A binder for this bacterial lysozyme faced a mixed chemical problem. The site combined charged side chains, nonpolar patches and loops with exposed backbone, so any partner had to displace water while making up for the hydrogen bonds that water supplied. The structures and binding effects described here were predicted by computation and are not experimental findings.

The target sequence was: MSIRAINQQGIDLIKRFEGIVDGNKTTPNYDPYIDPVGIWTIGYGHAIRFQNAFLRGEAARARAAALYPSGLTTQEVEDLLRADLLNTCRDVASLVKVTMSDNQFAALVSFAFNVGSTALKNSSLLKKLNAKDYAGAANEFAKWNKGGGKVLAGLTRRREAERQLFLS

The starting design, a helical minibinder of 73 residues, was: SLYSEAQLAEVITIVLKGLKGSDEQNGLRLFRKMIGHAKEKGLSFEKLKEGAIKLKAADNGQQALEEFKQKHS

Structure prediction before any mutation:
Amino acid sequence: MSIRAINQQGIDLIKRFEGIVDGNKTTPNYDPYIDPVGIWTIGYGHAIRFQNAFLRGEAARARAAALYPSGLTTQEVEDLLRADLLNTCRDVASLVKVTMSDNQFAALVSFAFNVGSTALKNSSLLKKLNAKDYAGAANEFAKWNKGGGKVLAGLTRRREAERQLFLS
Amino acid sequence: SLYSEAQLAEVITIVLKGLKGSDEQNGLRLFRKMIGHAKEKGLSFEKLKEGAIKLKAADNGQQALEEFKQKHS
């Protein structure tokens, strides 16, 4: 069974809010870097694996370089992001029991990518959506804008972008 | 570095245990931000581990991350 793909509007929304890091800014391509937890990473936060294990620490530098000898182009990091989204796409498609437009699907994938598929599963957003309350579901995005009891402007902007995509 | 590789492996395991697919990706993303803050503030490993446990247990991981940052500002 094929996995429903996120459309370009969804990809652009995720890229807008996720940011990207380049391990070597002296080259035009994106190169591997060690993230704060010690995992070799490339592109939009892709954790590099070799033989089903995360590449960890300075000892794995030569392996990381060998896997990406010229780094990745802008298009290649986007393709990698699309591949990394397949699990989220599968989860959203499985959780939603009603018809979704491509924009609604993309908004939900962006949301679940940010907050986690389990959070979507347990949300009032999903409950309203599965009851065919599309307008009610759209209004639920804004509620996911807090940290430490405070409204966070960055989350508010992201949730509004997702809501607008969902309604468009 | 502020935390040993064994300490990092321990807390990564706490955060990601039992997670697959998009939940694993989300957990790792949030924990990267948490440990970045912990390193910036020079927090003890005990405080980082407490944060990892709370992140793992949270229904809203982004909210748990911001609570950690607020508590250790």

The mutation p.Gln63Tyr replaced a glutamine in the binder's fourth helix that only grazed target Gly148. Built from the starting design, this variant was predicted to be the weaker binder. The tyrosine merely brushed target Lys143 and Lys146, and binder Asp23 lost a hydrogen bond to the backbone of target Thr118. The ring apparently added bulk without finding a surface to cover.

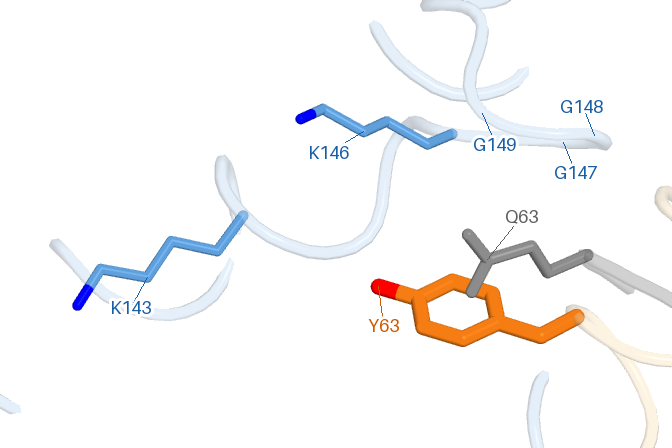
The p.Gln63Tyr site, with the old side chain gray, the new one orange, and target residues including Lys143, Lys146 and Gly148 blue. Only one of the repeated predictions is pictured each time, with dashes for its possible hydrogen bonds; a bond that most other predictions lack is treated as absent in the text.

In the second helix, p.Glu24Lys + p.Asn26Tyr changed a glutamate paired with target Arg49 and an asparagine that lay against target Gly116 and hydrogen-bonded to the Asn114 backbone. Following these mutations, the target was expected to be bound worse than by the starting design. Lys24 touched target Phe54 but brought positive charge near Arg49, while Tyr26 spread over target Asn114 to Gly116 and binder Asp23 lost its bonds to the target backbone. Repulsion or crowding could have been responsible.

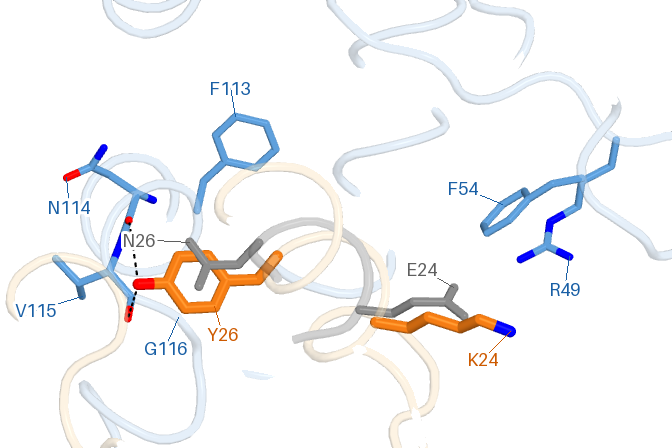
The p.Glu24Lys + p.Asn26Tyr sites with target Arg49, Phe54 and Phe113 to Gly116.

In the first helix, p.Leu16Gln replaced a leucine resting on target Phe54. The predicted result was a loss of binding strength. Gln16 made no lasting contact, which suggested that a polar amide was a poor substitute for hydrocarbon beside the aromatic ring.

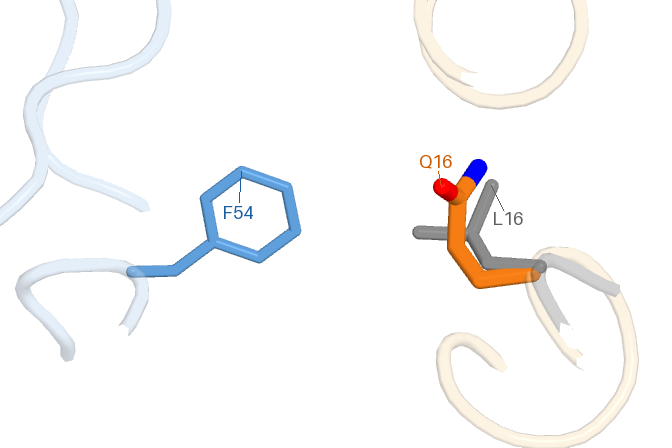
The p.Leu16Gln site with target Phe54.

The pair p.Ile12Trp + p.Asn26Ile enlarged a first-helix residue at the edge of target Ile39 and Arg56 and removed the amide bonded to target Asn114. Modelled binding was severely impaired relative to the starting design. No reliable arrangement of the complex emerged, so contacts could not explain the decline.

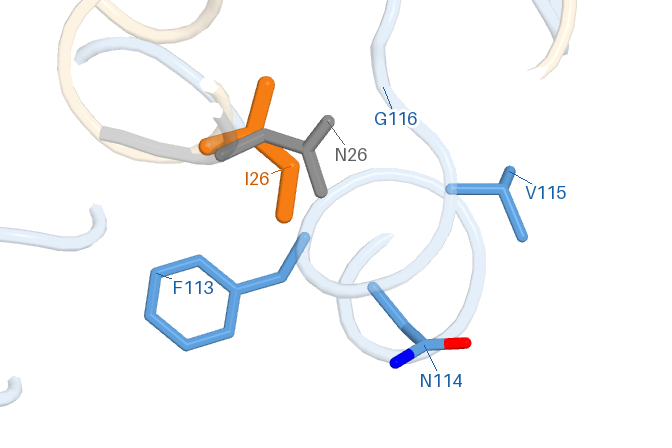
The p.Asn26Ile site with target Phe113 to Gly116.

The mutation p.Phe31Leu exchanged a second-helix ring lying on target Val37 for a smaller, branched side chain. The mutant was predicted to bind more avidly than the starting design and became the best design so far. Leu31 kept the Val37 contact and may have fitted it more comfortably, although no new interaction accounted for the gain.

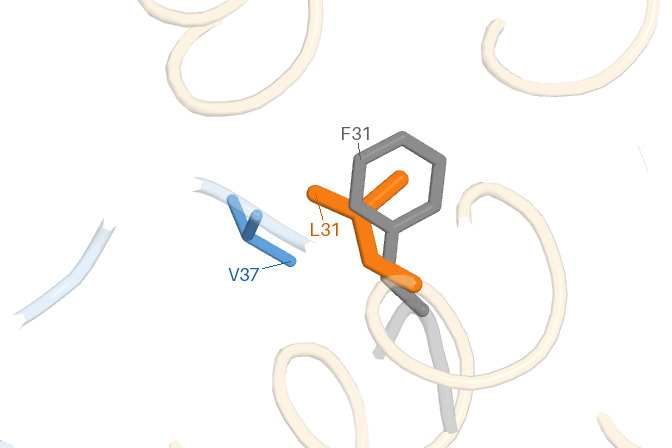
The p.Phe31Leu site with target Val37.

One turn along, p.Ile35Ala + p.Gly36Ala altered an isoleucine covering target Pro36 and Val37 and a glycine that scarcely reached that proline. Built from the best design so far, this variant was computed to be the stronger binder, and both mutations were kept. Each alanine rested on Pro36, and binder Asn26 bonded to the backbone of target Asn114, a link that had lapsed with Leu31. Alanine's helical preference and a closer fit were plausible causes, though neither mutation was tested alone.

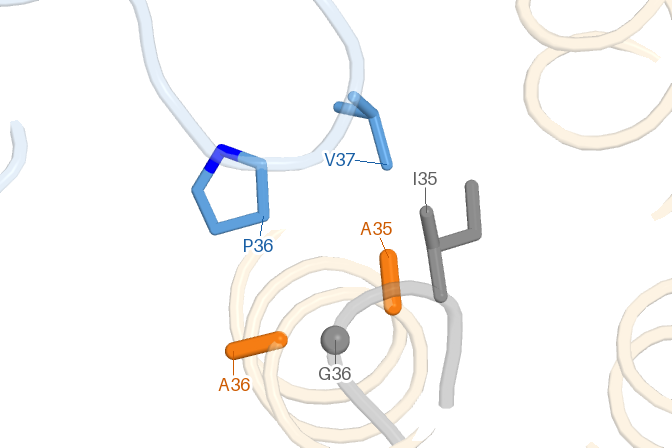
The p.Ile35Ala + p.Gly36Ala sites with target Pro36 and Val37.

In p.Leu30Gln + p.Glu67Asp, the original second-helix leucine had no persistent partner, and the fourth-helix glutamate only skimmed target Gly148. Following the exchange, the target was predicted to be bound better, and this variant became the best design so far. Gln30 hydrogen-bonded to the backbone of target Asn114, and Asp67 to that of Gly148. Either or both probably helped by satisfying exposed peptide groups.

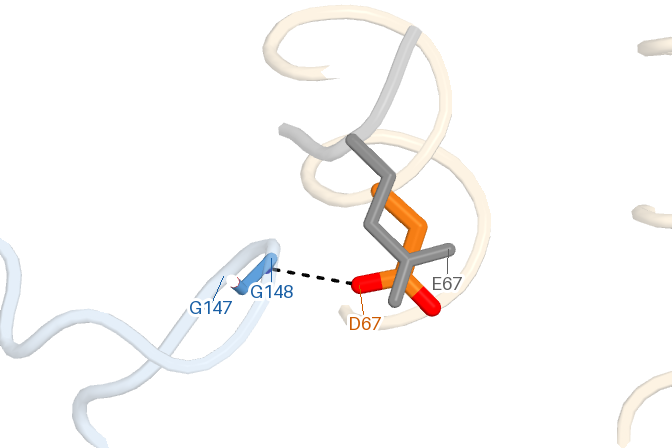
The p.Glu67Asp site with target Gly147 and Gly148.

The pair p.Ile12Thr + p.Gln25Ala changed an isoleucine now seated on target Val37 and Ile39 and a second-helix glutamine bonded to target Asn87 and the Asp84 backbone. The computed result was essentially no change in binding, and neither mutation was retained. The glutamine's bonds vanished and Thr12 made only glancing contact, but a new salt bridge from binder Glu5 to target Arg56 may have compensated.

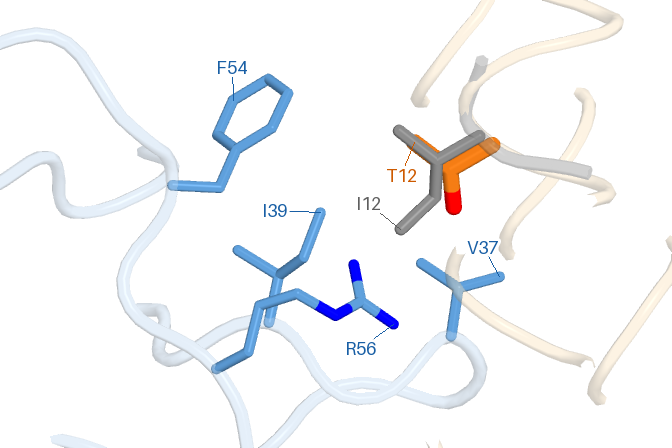
The p.Ile12Thr site with target Val37, Ile39, Phe54 and Arg56.

With p.Leu8Val + p.Asp59Asn, a first-helix leucine on target Val37 was shortened, and a loop aspartate bordering target Thr118, Ala119 and Asn122 was neutralized. Predicted binding was impaired relative to the best design so far. Val8 still met Val37, but binder Asn60 left Ala119, and binder Gln63 lost a bond it had by then formed to the backbone of target Lys146. Such indirect losses may have mattered, whichever mutation caused them.

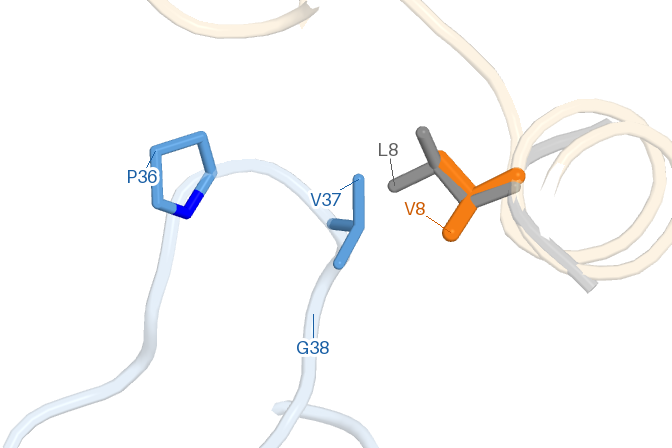
The p.Leu8Val site with target Pro36, Val37 and Gly38.

Taken alone, p.Ile12Thr placed a hydroxyl where isoleucine had covered target Val37 and Ile39. The mutant was expected to bind much as the best design so far did, and was set aside. Packing again loosened as binder Glu5 paired with target Arg56, suggesting an even trade and implying that the Gln25 bonds had added little in this setting.

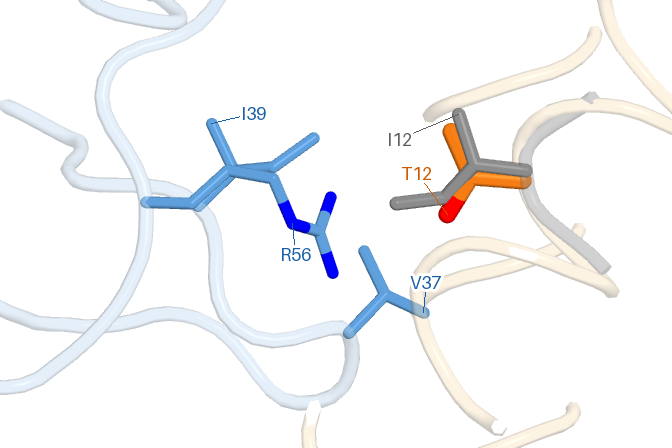
The p.Ile12Thr site with target Val37, Ile39 and Arg56.

The mutation p.Glu24Arg reversed the charge of the residue salt-bridged to target Arg49. Built from the best design so far, the variant was modelled as neither stronger nor weaker and was not kept. Two positive groups now stood close together, while binder Asp23 gained a hydrogen bond to target Thr118. The original bridge was perhaps worth little because water screened it.

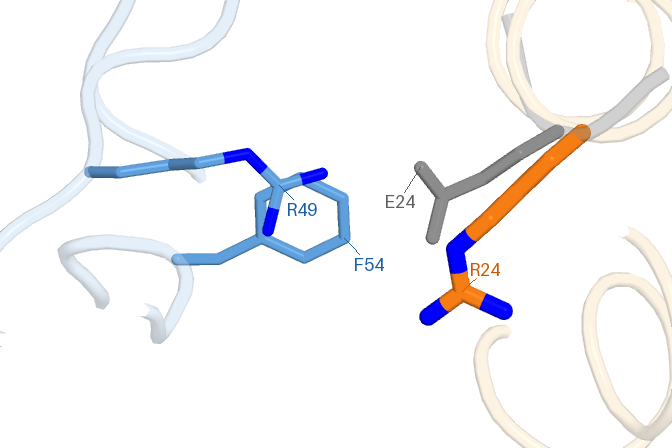
The p.Glu24Arg site with target Arg49 and Phe54.

In p.Gln63Trp, an indole replaced the amide bonded to the backbone of target Lys146. Following this mutation, the target was predicted to be bound worse than by the best design so far. Trp63 only skirted target Lys146 to Gly148, and binder Asn60 and Gln62 lost packing contacts. Like tyrosine, tryptophan seemed ill matched to this glycine-rich loop.

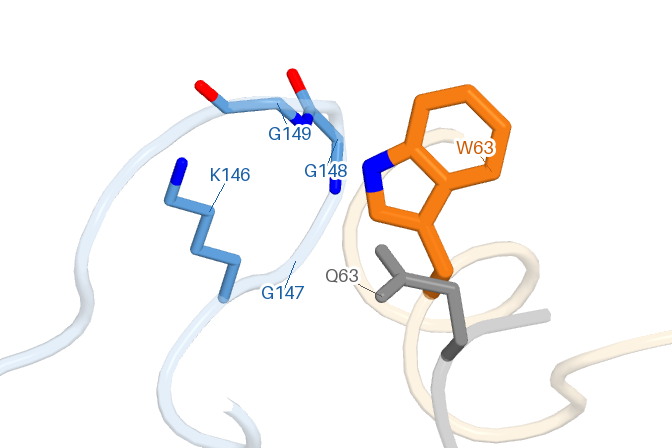
The p.Gln63Trp site with target Lys146 to Gly149.

The mutation p.Arg32Tyr removed a second-helix arginine that formed a salt bridge with target Asp35 and hydrogen bonds with Thr41 and the Gly45 backbone. The expected result was a loss of affinity. Tyr32 lay against target Pro36 and Val37 but reproduced none of the polar interactions, presumably because a neutral phenol lacked the charge and multiple donors of a guanidinium group.

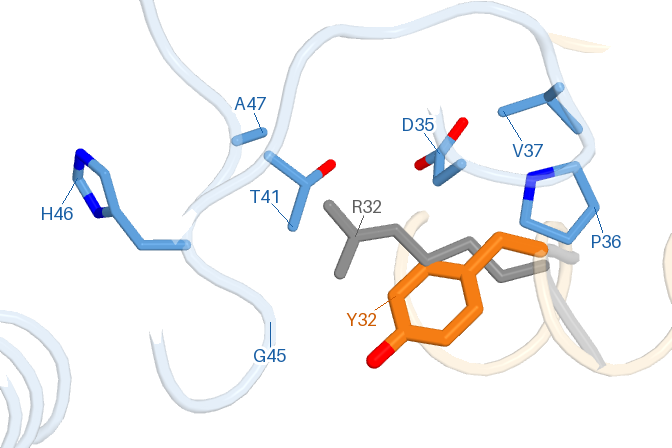
The p.Arg32Tyr site with target residues including Asp35, Pro36, Val37, Thr41 and Gly45.

Farther along that helix, p.Lys39Met replaced a lysine hydrogen-bonded to the backbone of target Pro36. Computed binding was preserved, and the best design so far stood. Met39 leaned on the same proline, so nonpolar contact may have offset the missing bond.

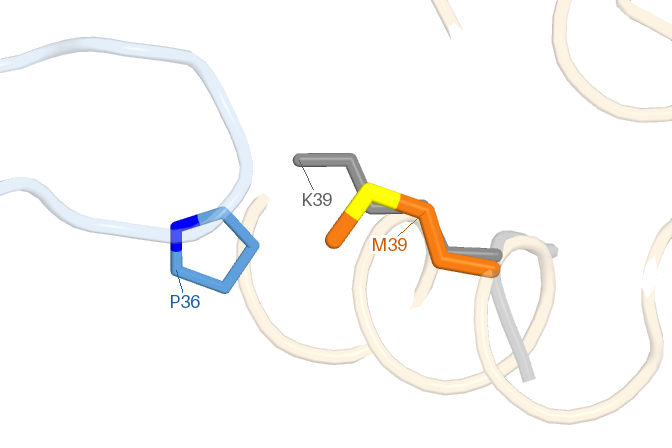
The p.Lys39Met site with target Pro36.

The mutation p.Ala36Phe enlarged a binder alanine that also sat against target Pro36. The mutant was predicted to bind about as well as the best design so far and was not adopted. Phe36 touched the same proline and found no further partner, suggesting that there was room for a ring but little for it to bury.

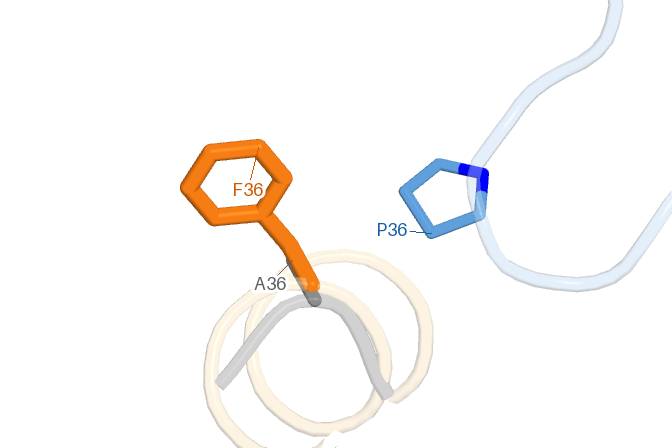
The p.Ala36Phe site with target Pro36.

The pair p.Asp23His + p.Asn60Met altered a second-helix aspartate lightly touching target Ser117 and Thr118 and a loop asparagine nestled against target Ala119 and Trp144. Built from the best design so far, this variant was predicted to be much the weaker binder. His23 engaged target Asn87 and Asp91, binder Ser22 lost its hydrogen bonds to Asp91 and Ser117, and Met60 hardly reached target Asn114. The start of the helix appeared to have shifted, though either mutation could have contributed.

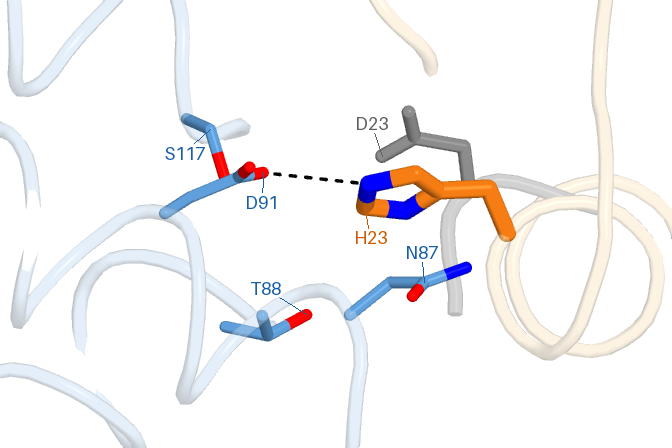
The p.Asp23His site, with the old binder overlaid on the new pose, beside target Asn87, Thr88, Asp91 and Ser117.

The best design overall carried p.Leu30Gln + p.Phe31Leu + p.Ile35Ala + p.Gly36Ala + p.Glu67Asp. It was predicted to bind far better than the starting design, through a confidently modelled interface.

Its sequence was: SLYSEAQLAEVITIVLKGLKGSDEQNGLRQLRKMAAHAKEKGLSFEKLKEGAIKLKAADNGQQALEDFKQKHS

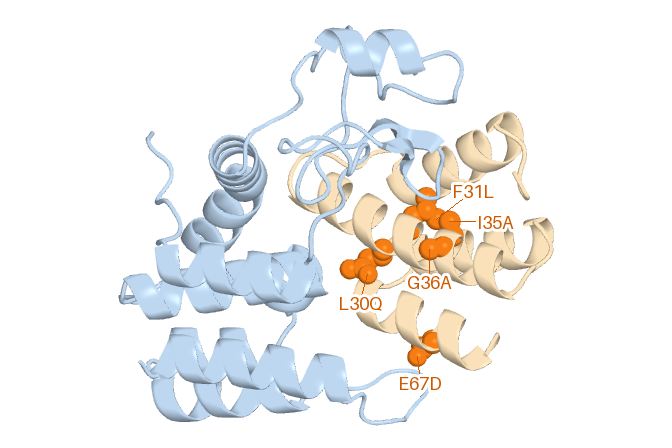
The final complex, with the target pale blue, the binder pale orange and the side chains that differ from the start as orange spheres.

The predictions favored a binder whose second helix carried much of the interface. There, Arg32 supplied charge and hydrogen bonds to target Asp35, Thr41 and Gly45, while Ser22 linked target Asp91 and Ser117. Nonpolar patches were best met by leucine at binder position 16 against target Phe54, leucine at 31 against Val37, and the alanine pair at 35 and 36 against Pro36. Exposed target backbone suited modest polar side chains, namely binder Asn26, Gln30, Gln63 and Asp67.

Binder positions 12, 24, 25, 36 and 39 tolerated certain substitutions without predicted gain. The models argued against aromatic rings at 63, glutamine at 16 and tyrosine at 32, and, on the evidence of paired mutations only, against disturbing positions 8, 23, 26, 59 and 60 or placing tryptophan at 12.